# Fitting a minibinder to a glutathione S-transferase domain

A binding site that mixes oily and charged surfaces asks for different kinds of chemistry at once. Nonpolar side chains need a close fit, while polar groups need partners to replace the water they lose. One such site lies on a glutathione S-transferase N-terminal domain-containing protein from Thermoleophilia, where helices bearing both kinds of residue sit beside arginine-rich loops.

Target sequence, possibly one domain of the protein: MSHPRLFHRWKCPWCAAARQAAGNVEAPVAFVEVPRNRVDRDELEAVSGQRRVPVLVDGDTVVVGSQRIVRHFYATYGDDSFTRSIAELDLEIAALETIERPILDG

Starting minibinder, 73 residues long: EEDYWEIYLKAIKEAKGMSKEEIEEYMKKLAAEHGVDYSAIESDDDDSDDDDGMESFLRALYRYLLALAELNQ

Predicted complex (target, then binder):
């Protein structure tokens, strides 16, 4: 069974949020560092249809964006203590979906 | 390494209910606290190849706070 893969950059702040969430729930994540220049991120585009990080590939599920990835980790690997955090993330994600361009990414 | 997630969560909490002008003042103070020029984060031209670090983070945060304020009108 393959580990979830987190496409990220070490210096990307929004990727750091995703990495912290993985640690909080002790998810066994393989980190895939992408090139600095978005034009060079062919593998990321192939798996997700776009070139910004972070992106989580967990089995057949592709999750784009830090808030959605944090929510995924808490919902999939977390226990009951994350229920309030998930509810707060749902509100944040709903707000993000009204903004027609990607933000909070690298 | 900076704790960007803590900065983000604090900003969301404190900016709740703020007007655009109040968010502007909040971000001026936050930029100054982190040694970032406010003019650099006020710009909405963030498609450059230098997306790493505090400047890029604060630029994205600023745009997000403004979007949240518009949704809560």
């Amino acid at each position: 069974m393959s580990h979830p893969r987190l496409f990220h950059r070490w210096k990307c702040p929004w990727c750091a949020a995703a990495r912290q969430a993985a640690g909080n729930v002790e998810a066994p994540v393989a980190f895939v560092e992408v090139p600095r220049n978005r034009v060079d991120r062919d593998e990321l585009e192939a798996v997700s249809g776009q070139r910004r990080v972070p992106v989580l590939v967990d089995g057949d599920t592709v999750v784009v964006g830090s808030q959605r990835i944090v929510r995924h980790f808490y919902a999939t690997y977390g226990d009951d203590s994350f229920t309030r955090s998930i509810a707060e993330l749902d509100l944040e994600i709903a707000a993000l979906e009204t903004i027609e361009r990607p933000i909070l990414d690298g | 390494e900076e704790d960007y997630w803590e900065i983000y969560l604090k900003a969301i909490k404190e900016a709740k209910g703020m007007s655009k002008e109040e968010i502007e003042e909040y971000m001026k103070k936050l930029a100054a606290e982190h040694g970032v020029d406010y003019s650099a984060i006020e710009s909405d031209d963030d498609d450059s190849d230098d997306d790493d670090g505090m400047e890029s983070f604060l630029r994205a945060l600023y745009r997000y706070l403004l979007a949240l304020a518009e949704l809560n009108q």

The binder meets the target with helix 1, helix 4 and an acidic loop. Each variant is made from the best design so far, called the parent, and compared with it. All structures and outcomes here are computed predictions about the interface, not measurements.

## The helical face

Replacing Y with Q at position 64, in binder helix 4, is predicted to be helpful. The tyrosine lies against target L96, I99, I103 and L104 and hydrogen bonds to the backbone of target E92. Glutamine keeps that bond and the L96 contact and adds a hydrogen bond to target Q67, while binder A67 gains contact with target A95. The new polar partner may outweigh the lost nonpolar surface. This variant becomes the parent.

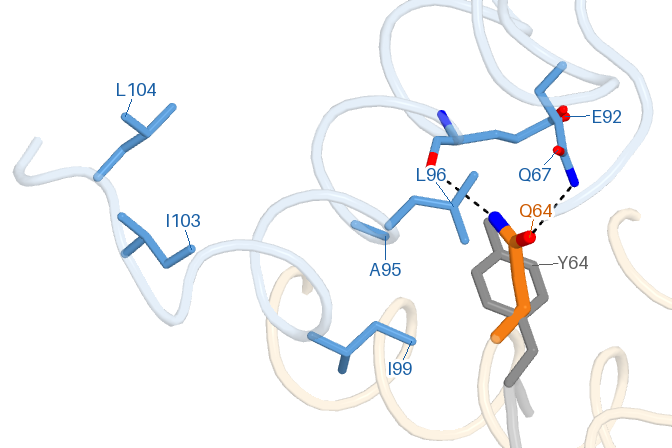
Y to Q at position 64, with the old side chain in gray, the new one in orange and target residues, including Q67, E92 and L96, in blue. These views use one predicted model apiece and draw its polar contacts as dashes; only those that persist from model to model count as bonds in the text.

K to R at position 13, in helix 1, leaves predicted affinity about the same. Neither side chain makes lasting contact with the target, which probably explains the indifference. The parent stays.

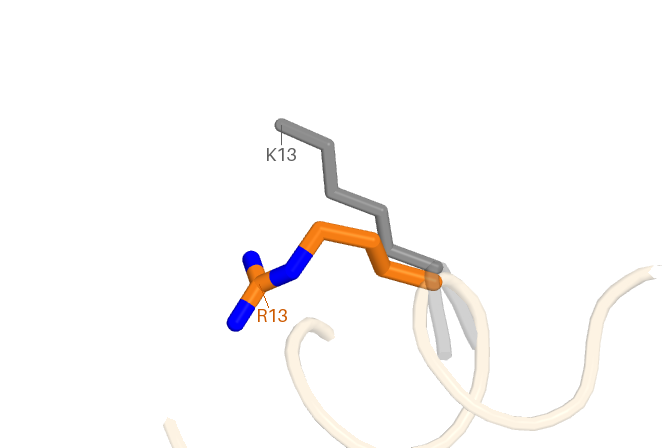
K to R at position 13, with no target residue near enough to draw.

Pairing L to K at position 68 with L to W at position 71 is predicted to be harmless, though no improvement. The leucines cover target A94 and A95 between them. In their place, lysine forms a salt bridge with target E92 and touches I99, and tryptophan rests on target T98 and I99. Binder W5 gains target Q67, while binder A67 loses target A95. The exchange appears even, and neither replacement is kept.

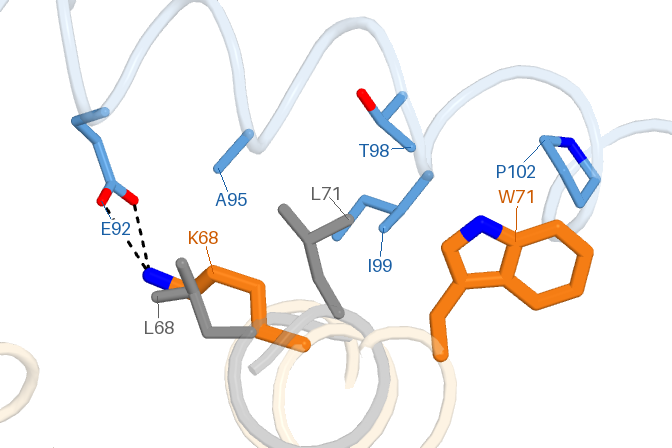
L to K at position 68 and L to W at position 71 near target E92, A95, T98 and I99, with the old binder overlaid on the new pose.

Y to L at position 4 is expected to hurt. In the parent, this helix 1 tyrosine sits against target P13, and aromatic faces generally pair well with proline rings. Leucine may fit less well, but the variant cannot be placed reliably on the target, so its contacts are unknown. The tyrosine stays.

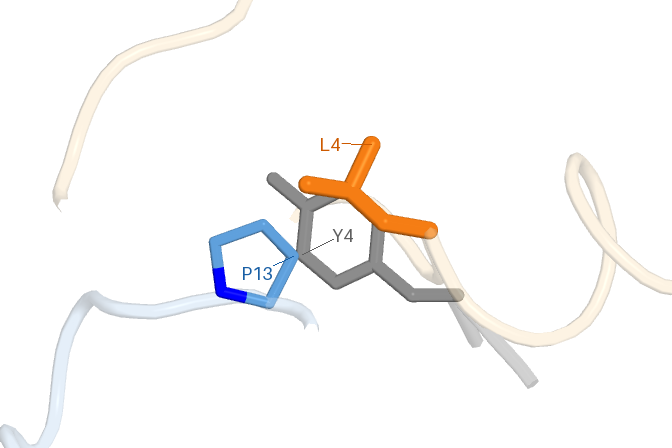
Y to L at position 4, beside target P13.

## The acidic loop and the flanking helices

D to S at position 50, together with S to T at position 56, brings no appreciable predicted change. In the loop, a salt bridge to target R36 gives way to a hydrogen bond from the binder backbone to target R38, perhaps in compensation. Position 56 only grazes target W14 either way, and binder W5 loses contact with target L89. The parent is retained.

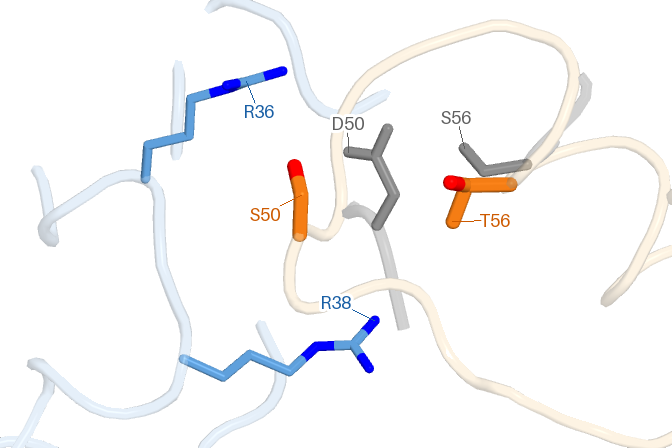
D to S at position 50 and S to T at position 56, with target R36 and R38.

Combining Y to R at position 4 with R to S at position 63 gives a large predicted loss, and the variant is dropped. It removes both the ring against target P13 and an arginine that just brushes target I99. The earlier leucine result makes position 4 a suspect, but the effects cannot be separated, and no dependable bound structure emerges.

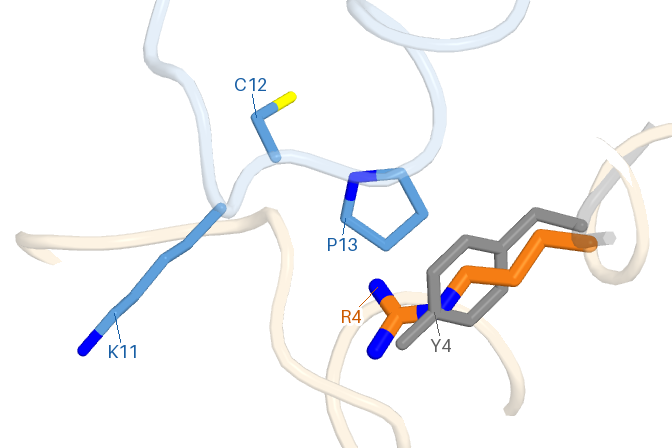
Y to R at position 4 near target K11, C12 and P13, with the variant overlaid on the parent's pose.

A variant with Y to V at position 4 and F to V at position 57 is expected to be a much weaker binder. Both parent rings touch target P13, and binder F57 also meets target W14. Valines plausibly cover too little of this patch, although the variant's placement is uncertain and neither replacement can take the blame alone. Both rings stay.

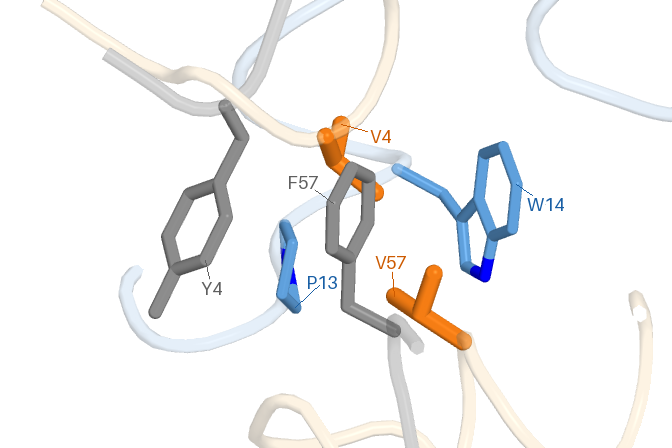
Y to V at position 4 and F to V at position 57, with target P13 and W14.

With A to Q at position 67, predicted affinity is lower. The binder's alanine tucks its methyl group against target A95 and I99, where a longer side chain may lack room. The modelled complex is too uncertain to confirm this, and alanine is kept.

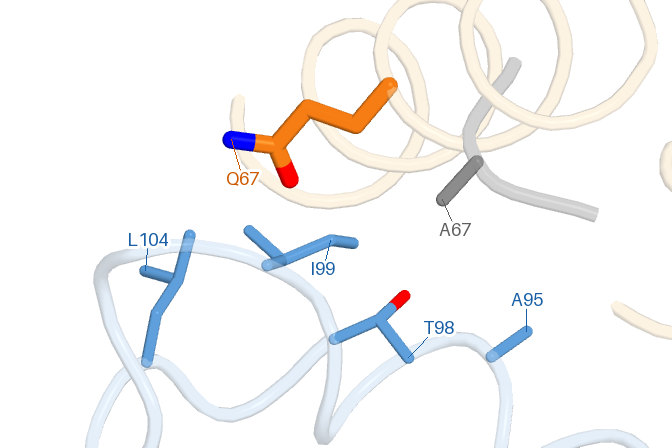
A to Q at binder position 67, among target A95, T98, I99 and L104.

W to V at position 5 plus S to Y at position 56 is predicted to be neutral. The tryptophan reaches target A17, V70 and L89, whereas valine meets A17 and Q20. Tyrosine settles against target W14, which serine hardly reaches, and binder Y8 loses its packing against target Q67. A gain at one position could be masking a loss at the other. The parent is unchanged.

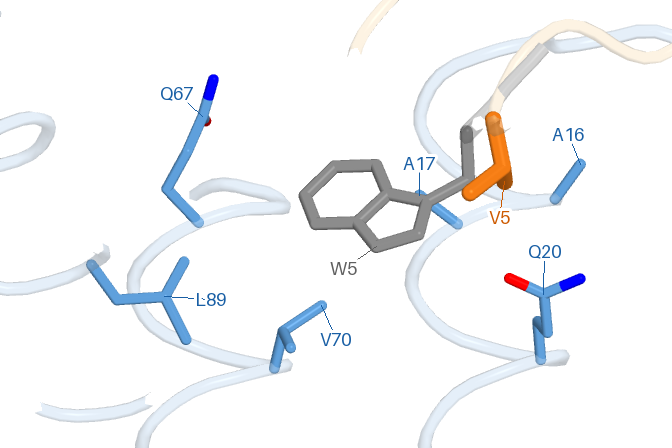
W to V at position 5, with target residues including A17, Q20, V70 and L89.

D to Q at position 49 is expected neither to help nor to hurt. The aspartate forms a salt bridge with target R38. Glutamine still lies against that arginine but hydrogen bonds to the backbone of target R38 and V39, apparently a fair substitute for the charge pair. It is not carried forward.

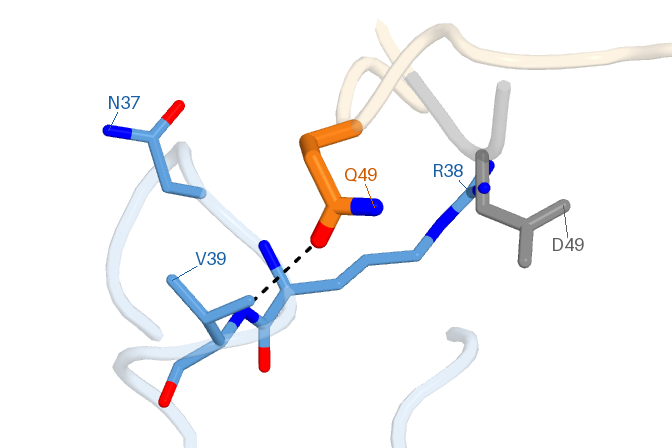
D to Q at position 49 near target N37, R38 and V39, with the old binder overlaid on the new pose.

Y to F at position 8 with L to Q at position 68 is predicted to be very harmful. Binder Y8 nestles against target W14, Q67 and E92 and hydrogen bonds to Q67 and E92, while binder L68 touches target A95. Phenylalanine lacks the tyrosine hydroxyl, and glutamine makes a nonpolar position polar. Either could matter, and there is no trustworthy bound model to consult. The pair is discarded.

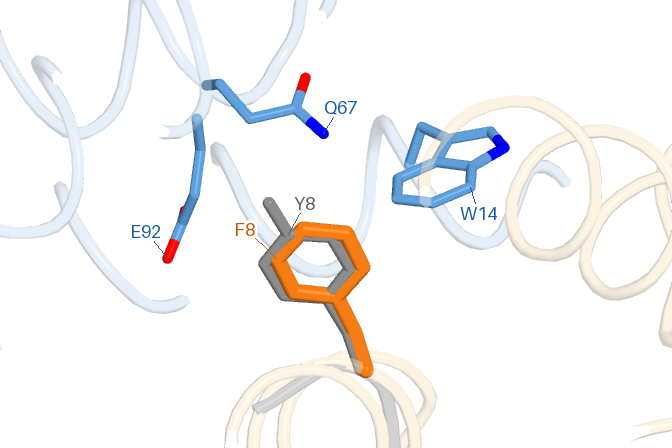
Y to F at position 8 near target W14, Q67 and E92, with the variant overlaid on the parent's pose.

A to M at position 67 produces a large predicted loss and is set aside. How this variant would sit is unresolved. Still, polar glutamine and nonpolar methionine both fare worse than alanine, suggesting that size is the constraint beside target A95 and I99.

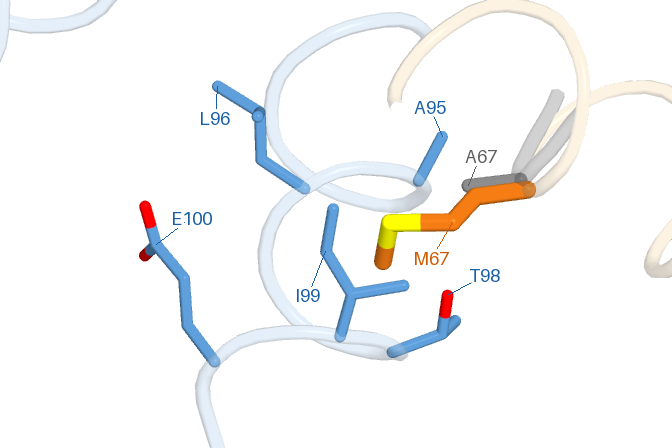
A to M at position 67 near target A95, L96, T98 and I99, with the variant overlaid on the parent's pose.

## Around the target's arginines

S to P at position 48 with G to S at position 53 is expected to help. Proline lightly touches target R38, where the old serine has no regular partner. Position 53 gives up a backbone-to-backbone hydrogen bond with target K11 for a faint contact with target P13, and binder Q64 loses its packing against target L96. These contacts do not explain the gain, though both replacements restrict backbone motion and might steady the loop. This variant becomes the parent.

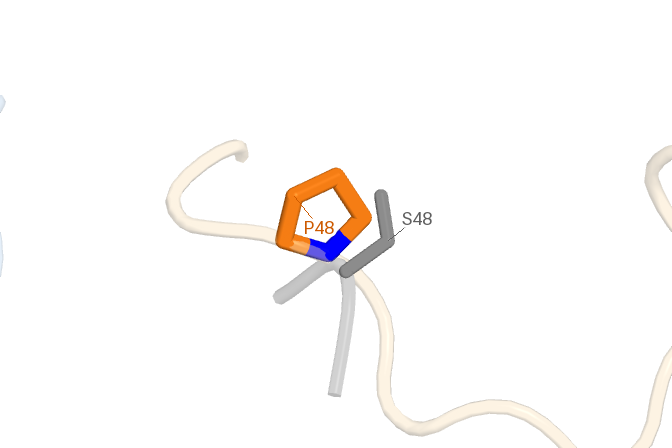
S to P at position 48, with no target residue close enough to show.

Predicted affinity is far lower after I to N at position 12 and D to W at position 49. Isoleucine rests against target E92, which asparagine scarcely reaches. Tryptophan lies on target N37, replacing the aspartate's now marginal contacts with target R36 and R38. Binder Q64 regains target L96 but loses its hydrogen bond to the E92 backbone. The cost could arise in either region, and neither replacement is kept.

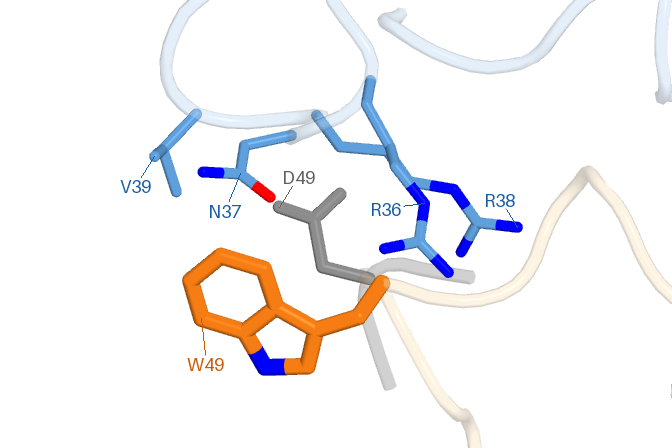
D to W at position 49, with target R36, N37, R38 and V39.

D to T at position 50 is expected to hurt considerably. Threonine finds no stable partner, and target R36 loses its salt bridges to both binder D50 and D52, although binder Q64 regains target L96. Serine is tolerated here in the earlier paired variant, so charge alone is an incomplete explanation. Threonine's branching or the altered parent loop may matter. The aspartate stays.

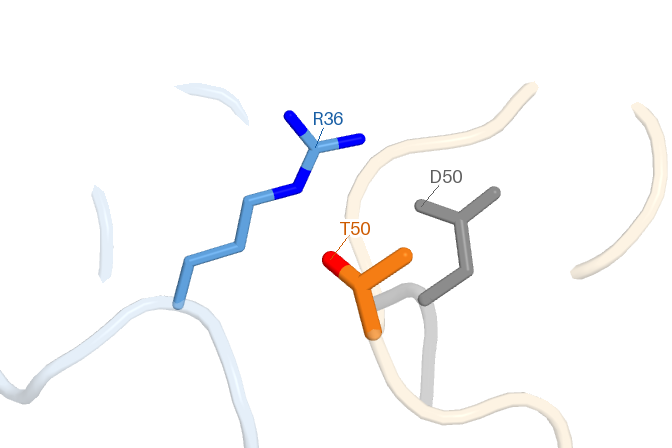
D to T at position 50, beside target R36.

D to N at position 3 with D to E at position 51 gives a large predicted gain. Position 3 only skims target Q20 before and after. Glutamate preserves the aspartate's salt bridges to target R38 and R41 and its contacts with C12 and V53, while adding packing against R38 and a hydrogen bond to the V53 backbone. In helix 1, binder Y4 gains target A17 and bonds through its backbone to target Q20, and binder W5 gains target A21. Glutamate's extra reach is an appealing explanation, but neither replacement is tested alone. Both enter the parent.

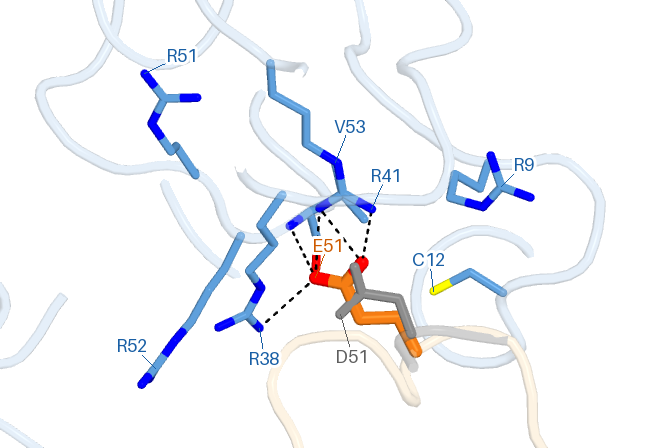
D to E at position 51, with target residues including C12, R38, R41 and V53.

D to L at position 52 with Q to I at position 64 is expected to make a far weaker binder. Leucine touches target C12 and P13 but cannot reproduce the aspartate's salt bridges to target R9 and R36. Isoleucine touches target L96 without glutamine's hydrogen bonds to target Q67 and the E92 backbone. Binder E2 also loses its backbone bond to target Q20, and binder Y4 leaves target A16 and A17. Lost polar pairing at either replaced position could be responsible, and the parent stands.

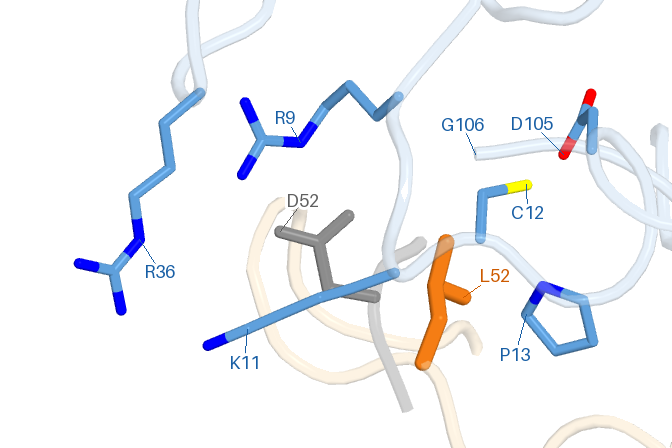
D to L at position 52, with target residues including R9, K11, C12, P13 and R36.

## The whole interface

The best design carries Y to Q at position 64, S to P at 48, G to S at 53, D to N at 3 and D to E at 51. It is expected to be a much stronger binder than the starting design, and its interface is modelled with confidence.

Its sequence: EENYWEIYLKAIKEAKGMSKEEIEEYMKKLAAEHGVDYSAIESDDDDPDDEDSMESFLRALYRQLLALAELNQ

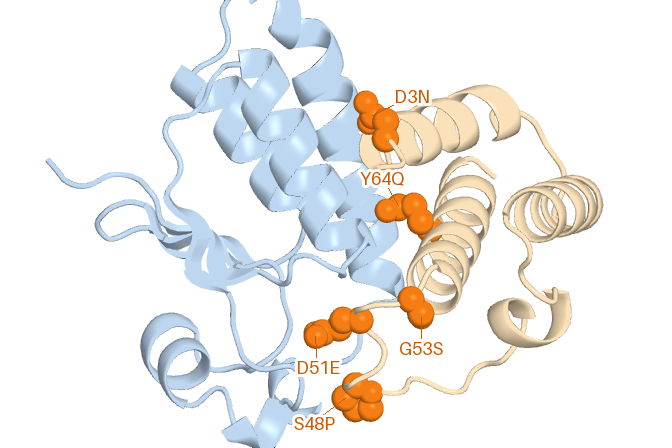
The final complex, with the target in pale blue, the binder in pale orange and side chains that differ from the start as orange spheres.

The predictions favor aromatic side chains around target P13 and W14, supplied by binder Y4, Y8 and F57, with Y8 also hydrogen bonding to target E92. The evidence is most direct for Y4, since the others change only in pairs. Binder W5 spreads across the neighboring target helices, though valine is tolerated there alongside tyrosine at 56.

Along helix 4, they favor a hydrogen-bonding glutamine at 64 and a small alanine at 67, while positions 68 and 71 accept at least one quite different pair. In the loop, they favor acidic side chains facing the target's arginines, with binder E51 meeting R38 and R41 and binder D52 meeting R9 and R36. Binder P48 and S53 are supported as a pair, as are N3 and E51.

The predictions argue against leucine at 4, longer side chains at 67 and threonine at 50. With less certainty about the individual positions, they also discourage shrinking the ring at 57, removing the hydroxyl at 8, and putting nonpolar side chains at 52 and 64.